# An antibody Fv against the SUI1 homolog: interface review

The binder covered a largely helical face of the eukaryotic protein translation factor SUI1 homolog, where hydrophobic side chains lay among aspartates and lysines. All structures and binding changes described here were computed, and none was checked by measurement.

Target sequence: MVDSDIQIPTSFDPFAEAEITDATGSTKEYVHIRIQQRNGRKSLTTVQGLKKELSYDKILKDLKKALCCNGTVVNDKELGKVIQLQGDQRKNVSTFIVQAGIVKKDQIKVHNF

Starting Fv: VH: EVQLVQSGAEVKKPGASVKVSCKASGYTFTFFVMHWVRQAPGQGLEWIGGIVLYLGKTIYRRKFQGRVTMTADTSTSTVYMELSSLRSEDTAVYYCARAYYFYFDYWGQGTLVTVSS VL: DVQVTQSPSSLSASVGDRVTITCRSSQSLKDRLGDNLLSWYLHKPGKAPQLLIYEASNLASGVPDRFSGSGSGTDFTLTISSLQPEDFATYYCMQSHVYPKTFGQGTKVEIK

Predicted starting complex, target first:
């Protein structure tokens, strides 16, 4: 099947997205929340794909306070800036970033193991 | 305990502006979106808009675009809604409401704004 | 705008009655995760609205379990299994799937 008829001359819909949207609407940019086992018992939760214009250092500071956990921002060569949080924080971080209005709930992919 | 305390009732003439305040306490102010909802006499609830405090961004219902301004003062944990060019149909009780995700878990007590000649 | 229509607009009931209120949306309220972005509120004159049900079927904290929500997509129901004196109020559904957020017109539940 070819999707060549999906061209829409003016696809902008000012009501297409939730609380925070770009002008083009339904862009499928996901925030990926993953868990990673490292160095024995302690896991890491990673948050990848937040918008580049956001202050990652401020979000990390607020996450560490709200979730009572350690964390850091790393620059990954492939993924760009990634927030790392100590422990399995997948539910807690997704709750925070949605309730604060940073992302929409349906733009988050929580990856299970 | 979460509380949203609004400013007192206002009486305005057509063409004037009104600024309603909503002081939040009992939670981290910038971690939640604040919305405004009104109810005109004998009518249902109407969403006006919201302010994403964490990002400093606003979203307004189209019918209020150009007449409404939402601002905040993080040092006092207070949100403001200003509605200009008032008309008699703007007579309503105005509520601030805290969003928990996409629903309103805490509301202010309401502020009656009366627009009359 | 997404239109949300409640039925009935008003009803009269007695304490102990089972009450059912419906909410119909002009488009699906299901997000990409399959969650229905509809909430129910209770509103009494002179008081702030009170959240009852979120995401169509979840009981809000502190709300008695005689309240329940059901439905999916475009059709939703609020049920009060045994009406109490404090339940005489106006009930609103609200959709949060698409901006602007929109309320149903309300259902006034009055004492018979």
């Amino acid at each position: 099947m070819v999707d060549s008829d999906i061209q829409i001359p003016t696809s902008f819909d000012p009501f297409a997205e939730a609380e925070i949207t770009d002008a083009t609407g339904s862009t499928k940019e996901y925030v990926h929340i993953r868990i990673q086992q490292r160095n024995g018992r302690k896991s890491l939760t990673t948050v990848q794909g937040l918008k580049k214009e956001l202050s990652y250092d401020k979000i990390l500071k607020d996450l560490k306070k709200a979730l009572c956990c350690n964390g850091t921002v790393v620059n990954d060569k492939e993924l760009g800036k990634v927030i790392q949080l100590q422990g399995d924080q997948r539910k807690n971080v997704s709750t925070f970033i949605v309730q604060a209005g940073i992302v929409k709930k349906d733009q988050i992919k929580v990856h299970n193991f | 305990e979460v509380q949203l305390v609004q400013s007192g009732a206002e009486v305005k003439k057509p063409g004037a502006s009104v600024k309603v305040s909503c002081k939040a306490s009992g939670y981290t102010f910038t971690f939640f979106v604040m919305h405004w909802v009104r109810q005109a006499p004998g009518q249902g609830l109407e969403w006006i808009g919201g302010i994403v405090l964490y990002l400093g961004k606003t979203i307004y219902r189209r019918k209020f675009q150009g007449r409404v301004t939402m601002t905040a003062d993080t040092s006092t944990s207070t949100v403001y809604m200003e509605l200009s060019s008032l008309r008699s149909e703007d007579t309503a009780v105005y509520y601030c409401a805290r969003a928990y995700y996409f629903y309103f878990d805490y509301w202010g007590q309401g502020t009656l704004v009366t627009v009359s000649s | 705008d997404v239109q949300v229509t409640q039925s009935p607009s008003s009803l009269s009931a007695s304490v102990g009655d089972r009450v059912t209120i419906t909410c119909r949306s002009s488009q699906s309220l299901k997000d990409r995760l399959g969650d229905n972005l509809l909430s129910w509120y209770l509103h009494k004159p002179g008081k702030a609205p009170q959240l009852l049900i979120y995401e169509a079927s979840n009981l809000a904290s502190g709300v008695p379990d005689r309240f329940s929500g059901s439905g999916s997509g475009t059709d939703f129901t609020l049920t009060i299994s045994s009406l109490q004196p404090e339940d005489f109020a106006t009930y609103y559904c609200m959709q949060s799937h698409v901006y602007p957020k929109t309320f149903g017109q309300g259902t006034k539940v009055e004492i018979k």

Binder residues carry H: or L: for the heavy or light chain and are numbered sequentially along each. Residues without a prefix belong to the target.

At the start, CDR-H1 and CDR-H2 sat around Asp62 and Ala100, CDR-H3 lay along Thr95, Val98 and Gln99, and the light chain met Lys105 and Asp106. Each design was built on the best one so far, called the reference.

## The heavy-chain loops on the helical face

In design 1, H:Phe31→Tyr/H:Tyr101→Glu raised predicted affinity over the start, and this became the reference. H:Tyr31 kept the ring's contacts with Asp62 and Phe96 and added a hydrogen bond to Asp62. H:Glu101 gave up Thr95 and Gln99 for a salt bridge to Lys105, while L:Asp31 lost its own bridge to that lysine. The binder also moved, bringing CDR-H2 against Phe12 and Pro14, so neither change could be credited alone.

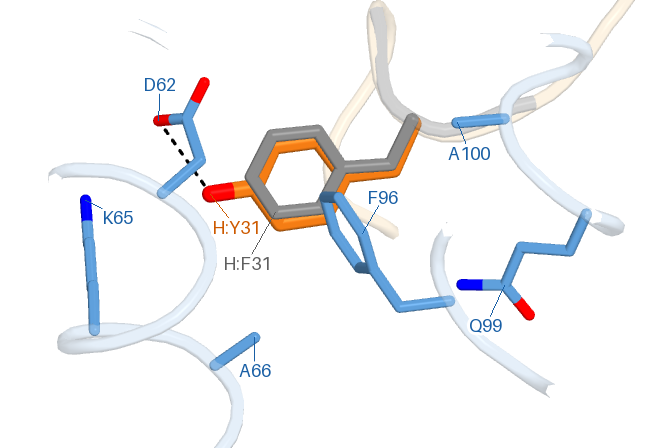
H:Phe31→Tyr near Asp62, Phe96 and Ala100, with the old side chain gray, the new one orange and target residues blue. The close-ups each come from a single predicted structure, whose polar contacts are dashed; the description keeps to bonds found in a majority of the models.

In design 2, the predicted effect of H:Val52→Tyr/L:Tyr99→Asp on binding was unfavorable. H:Tyr52 kept the valine's contact with Gly101 but not those with Pro14 and Phe15, and L:Asp99 also let go of Phe15. Reduced cover of this hydrophobic loop may have been the cost, along with H:Tyr31's lost backbone hydrogen bond to Ala100.

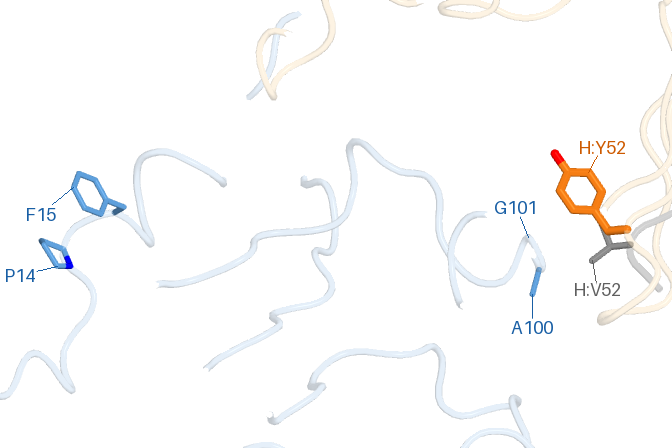
H:Val52→Tyr beside Pro14, Phe15 and Gly101.

Carrying H:Tyr54→Lys/H:Leu55→Asp, design 3 was predicted to bind far more weakly than the reference, and it could not be placed reliably. H:Tyr54 had nestled among Ile59, Phe96, Ala100 and Ile102, hydrogen-bonding to Asp62 and the Lys58 backbone. H:Leu55 had touched Phe12, Pro14 and Leu54. Charged groups probably suited these mostly nonpolar sites poorly.

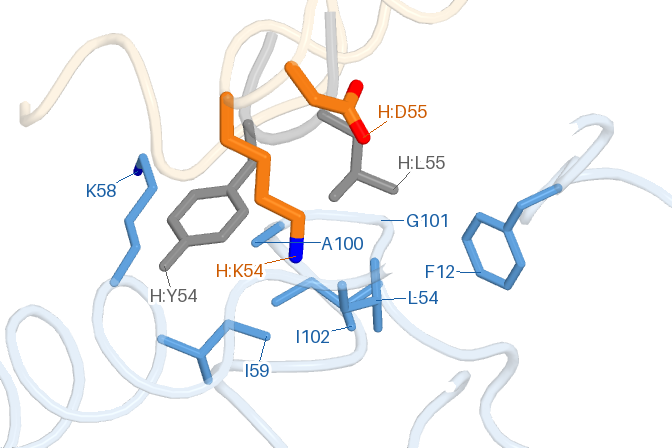
H:Tyr54→Lys/H:Leu55→Asp overlaid on the reference pose, near Phe12, Leu54, Ile59 and Ile102.

In design 4, H:Tyr54→Gln/H:Lys57→Ile sharply lowered predicted affinity and left the binding mode uncertain. Glutamine could offer hydrogen bonds but no ring to fill the site by Ile59 and Ile102. H:Lys57 had rested on Phe12, so its replacement may also have mattered.

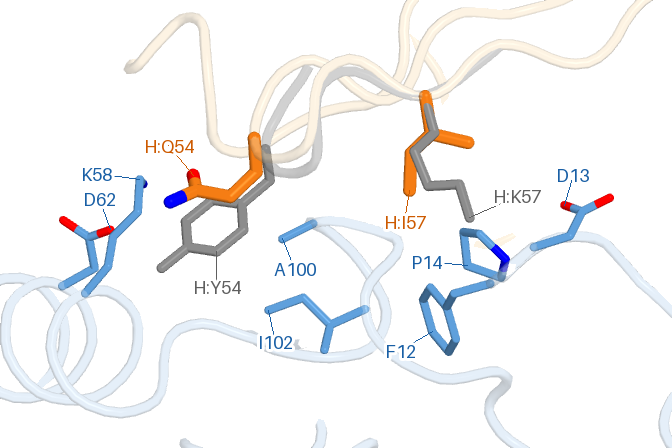
H:Tyr54→Gln/H:Lys57→Ile overlaid on the reference pose, near Phe12, Asp62 and Ile102.

## The light-chain and heavy-chain flanks

For design 5, the computed effect of L:Asp31→Lys/L:Leu33→Trp/L:Tyr99→Glu was strongly unfavorable, with no dependable model of the complex. L:Asp31 had touched Asp106, L:Leu33 both Lys105 and Asp106, and L:Tyr99 Phe15. A lysine might have paired with Asp106, but it also brought positive charge toward Lys104 and Lys105. That could not be separated from the tryptophan's bulk or the lost tyrosine ring.

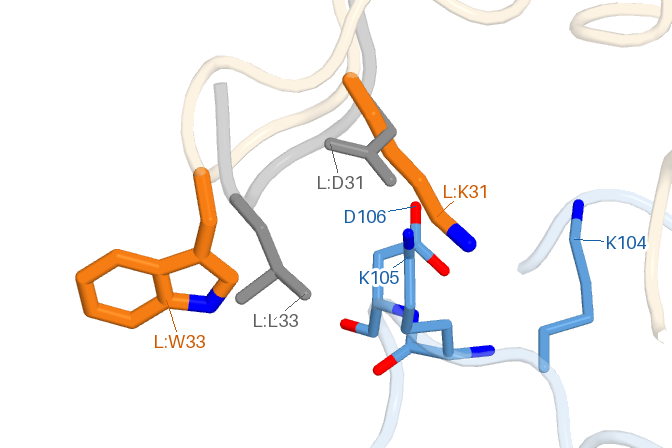
L:Asp31→Lys/L:Leu33→Trp overlaid on the reference pose, near Lys104, Lys105 and Asp106.

With H:Tyr31→Phe/L:Leu33→Asn/L:His97→Tyr, design 6 was expected to be a weaker binder than the reference. H:Phe31 retained its packing but lacked the hydroxyl for bonding to Asp62, a plausible source of the loss. L:Asn33 only grazed Lys105 and Ile108, and L:Tyr97 made no lasting contact where the histidine had brushed Lys104.

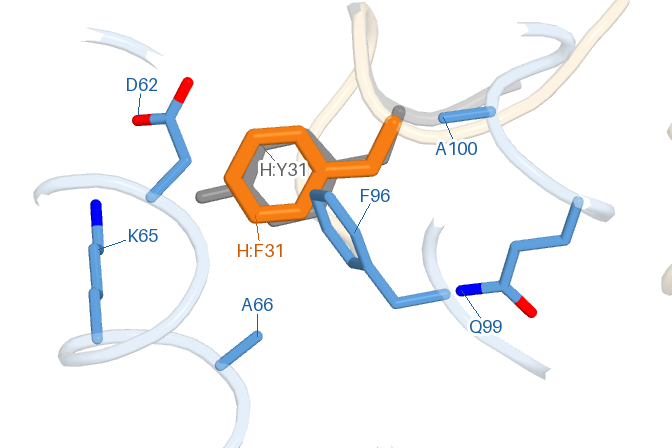
H:Tyr31→Phe beside Asp62, Phe96 and Ala100.

In design 7, H:Val52→Tyr/L:Leu33→Asn raised predicted affinity, and both changes were carried forward. H:Tyr52 exchanged Pro14 and Phe15 for Phe12 while keeping Gly101, and L:Asn33 touched Asp106 but left Lys105. In the shifted pose, H:Ile51 and H:Thr58 met Pro9, and H:Gly56 bonded backbone to backbone with Thr10. This closer fit to the target's N-terminal loop may explain the gain. Each change had earlier appeared in a lower-ranked design, so its partners evidently mattered.

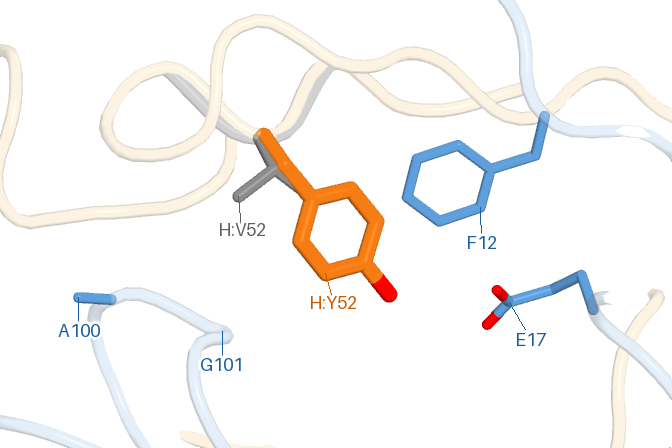
H:Val52→Tyr near Phe12 and Gly101, with the previous binder overlaid on the new pose.

In design 8, the predicted effect of H:Tyr52→Glu/L:Tyr99→Asp was strongly unfavorable, and no reliable pose emerged. L:Tyr99 had no persistent contact in the new reference, so suspicion fell more on putting a carboxylate where H:Tyr52 had lain against Phe12 and Gly101.

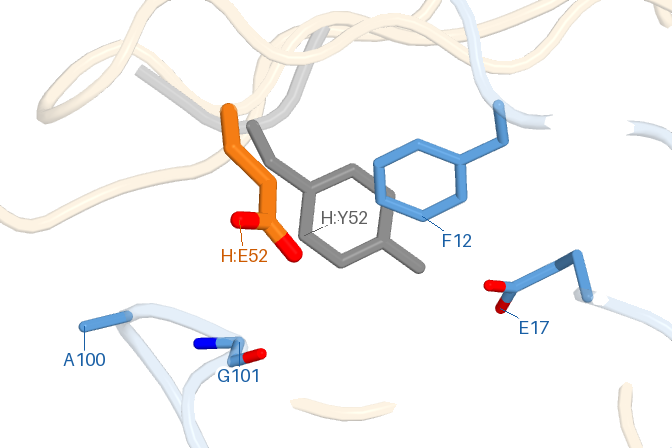
H:Tyr52→Glu overlaid on the reference pose, near Phe12, Glu17 and Gly101.

Carrying H:Tyr54→Phe/H:Ile59→Leu, design 9 was modelled as a far weaker binder whose placement was unresolved. Phenylalanine preserved the ring but could not hydrogen-bond to Asp62, which suggested that the hydroxyl mattered. However, H:Ile59 had contacted Phe12, and leucine's different branching may have contributed.

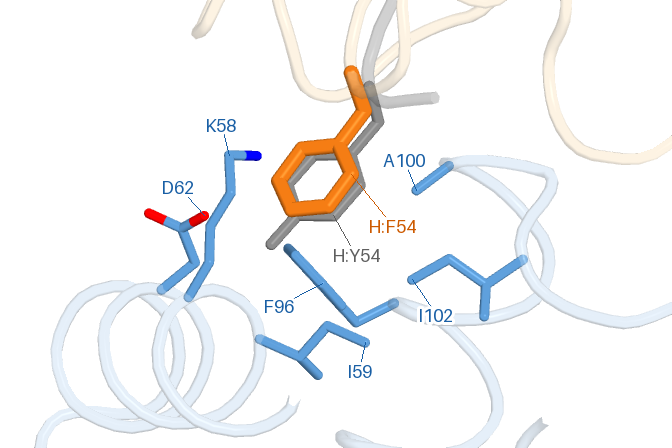
H:Tyr54→Phe overlaid on the reference pose, among target Ile59, Asp62, Phe96 and Ile102.

## Around Asp62 and Asp106

In design 10, H:Tyr100→His/L:Asp31→His greatly lowered predicted affinity. The local contacts did not explain this: H:His100 hydrogen-bonded to Gln99, which the tyrosine had only skimmed, and L:His31 met Lys105 and Asp106 without the former acid-to-acid approach. The cost may have come from a shift that parted H:Tyr54 from Phe96 and broke CDR-H2 contacts with Pro9 and Thr10.

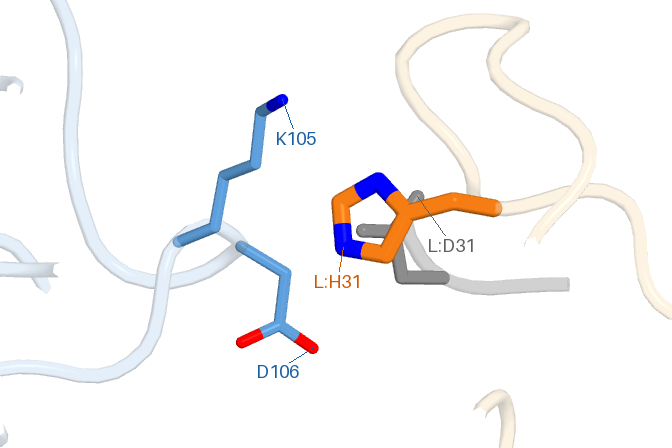
L:Asp31→His beside Lys105 and Asp106.

For design 11, the computed effect of H:Tyr54→Arg/L:Asn33→Asp/L:Tyr99→Ile was strongly unfavorable, and the complex could not be modelled with confidence. Arginine could in principle pair with Asp62 but probably fitted the tyrosine's nonpolar surroundings badly. L:Asp33 also added an acid where asparagine had touched Asp106, while L:Tyr99 had no stable contact to lose.

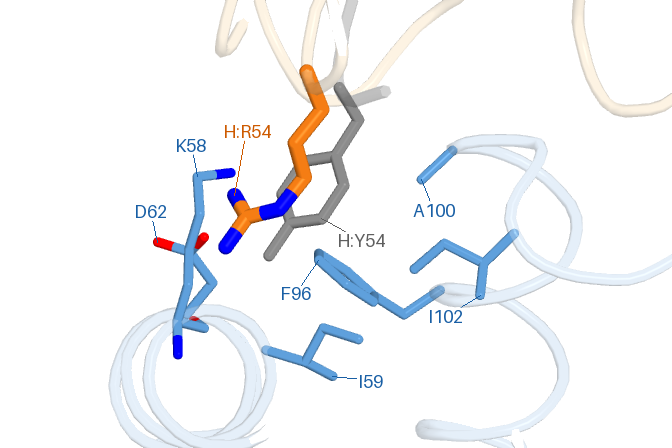
H:Tyr54→Arg overlaid on the reference pose, among Ile59, Asp62 and Phe96.

With H:Tyr31→Trp/L:Asp31→Gly, design 12 was expected to bind far more weakly than the reference. Tryptophan touched Ala66 and Phe96 and made a backbone bond to Ala100, but it lost the tyrosine's hold on Asp62. Glycine scarcely reached Asp106. Both losses may have counted, as may the backbone hydrogen bonds lost at Gln7 and Thr10.

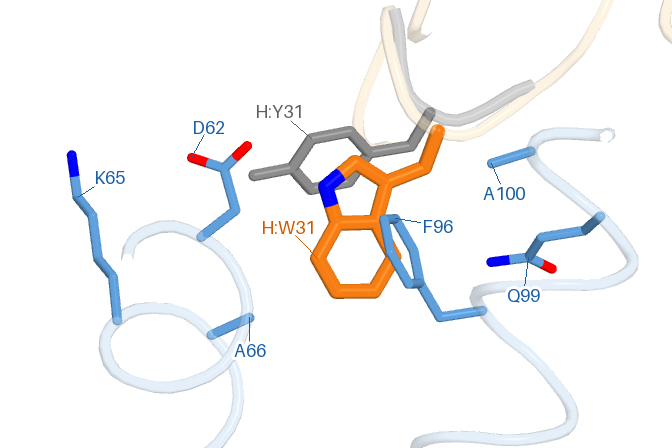
H:Tyr31→Trp near Asp62, Ala66 and Phe96.

In design 13, L:Lys30→Val/L:Arg32→Gln lowered predicted affinity by a wide margin. L:Arg32 had lain against Tyr30 and Gln107 and held Asp106 through a salt bridge and hydrogen bonds. Glutamine only brushed Asp106, Ile108 and Lys109. Neither L:Lys30 nor L:Val30 engaged the target consistently, making the missing arginine the likelier cause. The binder also shifted, gaining a salt bridge from L:Glu55 to Lys91 but losing backbone bonds to Gln7 and Thr10.

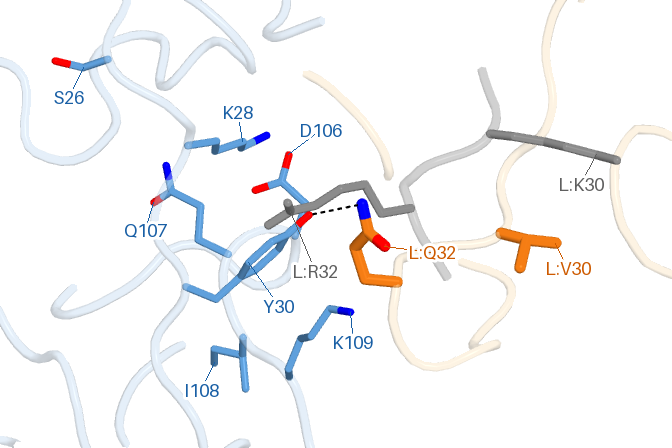
L:Lys30→Val/L:Arg32→Gln near Tyr30, Asp106 and Gln107.

In design 14, the predicted effect of L:Arg32→Leu/L:His97→Tyr was unfavorable. Of the arginine's partners, leucine kept only Tyr30. L:Tyr97 settled against Asp106 and H:Glu101 bonded to Thr95 as the pose moved, which may have made the loss milder than in design 13.

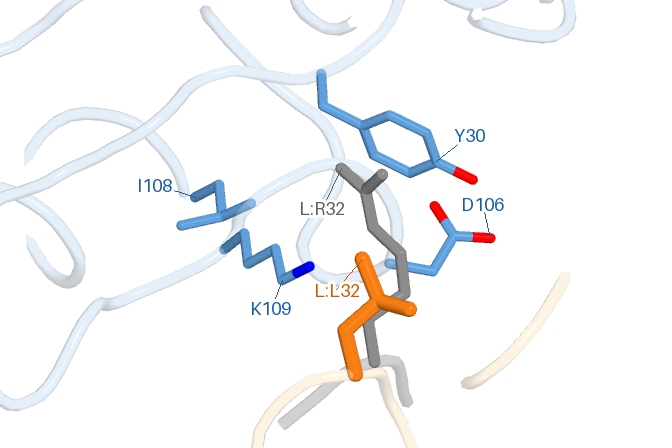
L:Arg32→Leu near Tyr30 and Asp106, with the previous binder overlaid on the new pose.

Carrying H:Phe32→Thr/L:Asp31→Leu, design 15 was predicted to be a much weaker binder, without a trustworthy pose. Threonine was probably too small to replace the ring that had covered Gln99. Leucine removed a negative charge beside Asp106, but no benefit showed in this pairing.

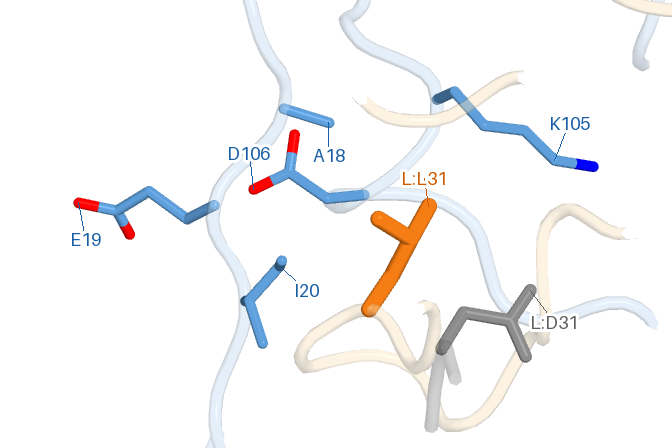
L:Asp31→Leu with Glu19, Ile20, Lys105 and Asp106.

In design 16, H:Tyr31→His/H:Leu53→Ile/H:Ile59→Thr steeply lowered predicted affinity and left the pose in doubt. The shorter histidine may have failed to span Asp62 and Phe96, and threonine offered Phe12 less nonpolar surface. H:Leu53 had made only glancing contact with Gln7.

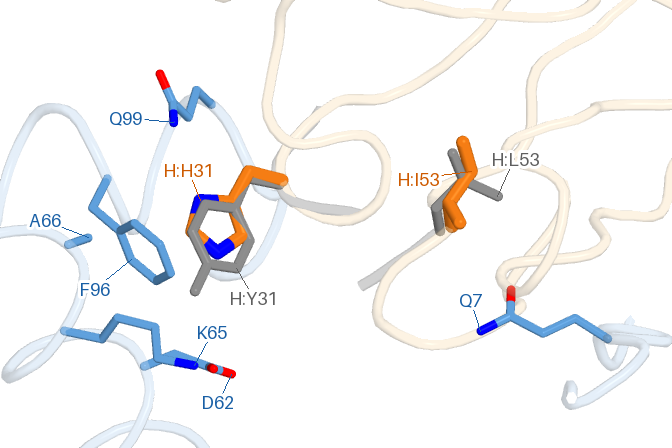
H:Tyr31→His/H:Leu53→Ile overlaid on the reference pose, near Gln7, Asp62 and Phe96.

## The third CDRs, from Thr95 to Lys105

In design 17, the computed effect of H:Glu101→Tyr/H:Phe102→Asp/L:His97→Tyr was favorable, and it became the reference. H:Tyr101 traded the Lys105 salt bridge for a hydrogen bond to Thr95 and broad packing across Thr95, Val98, Gln99 and Lys105. H:Asp102 lost the phenylalanine's contact with Lys105, while the backbone of L:Tyr97 bonded to Lys104. The gains apparently outweighed contacts lost at Pro9 and Thr10 as the binder moved, although no change was isolated.

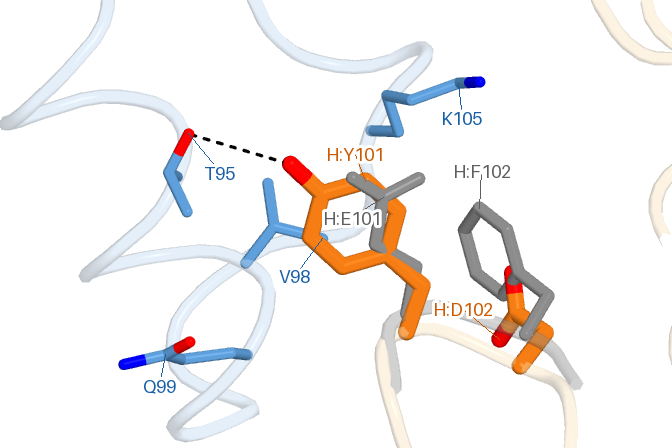
H:Glu101→Tyr/H:Phe102→Asp beside Thr95, Val98, Gln99 and Lys105.

## The whole interface

Design 17 was the best overall, with a confidently modelled interface and predicted binding far better than the start's. Its net changes were H:Phe31→Tyr/H:Val52→Tyr/H:Phe102→Asp/L:Leu33→Asn/L:His97→Tyr.

Final Fv: VH: EVQLVQSGAEVKKPGASVKVSCKASGYTFTYFVMHWVRQAPGQGLEWIGGIYLYLGKTIYRRKFQGRVTMTADTSTSTVYMELSSLRSEDTAVYYCARAYYDYFDYWGQGTLVTVSS VL: DVQVTQSPSSLSASVGDRVTITCRSSQSLKDRNGDNLLSWYLHKPGKAPQLLIYEASNLASGVPDRFSGSGSGTDFTLTISSLQPEDFATYYCMQSYVYPKTFGQGTKVEIK

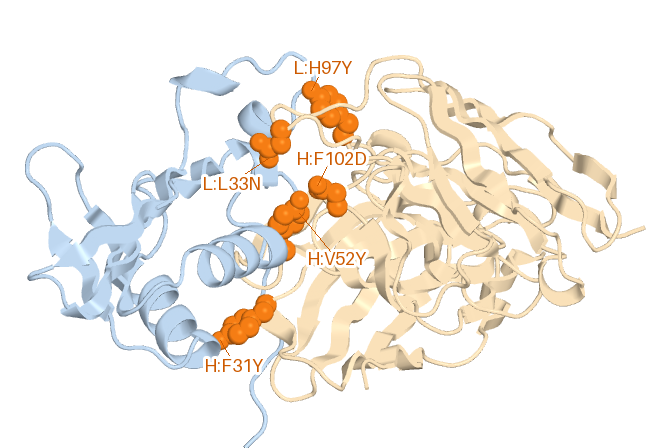
The final complex, with the target pale blue, the binder pale orange and side chains that differ from the start as orange spheres.

Because every design combined changes, the preferences at single positions remained inferences. The predictions favored H:Tyr31 and H:Tyr54, each supplying a ring for the patch around Phe96 and a hydroxyl for Asp62. On the light-chain side they favored L:Arg32 against Asp106, with the acidic L:Asp35 and L:Glu55, never varied, pairing with Lys105. H:Tyr52 over Gly101 and H:Tyr101 along the Thr95 helix suited the best design, though their value depended on accompanying changes.

The predictions argued against replacing H:Tyr54 with a charged or amide side chain or even phenylalanine, putting another ring in place of H:Tyr31, making H:Tyr52 acidic, or neutralizing L:Arg32. They also favored leaving L:Asp31, L:Tyr99 and H:Ile59 alone: their contacts looked modest, yet every design that altered one ranked below its reference.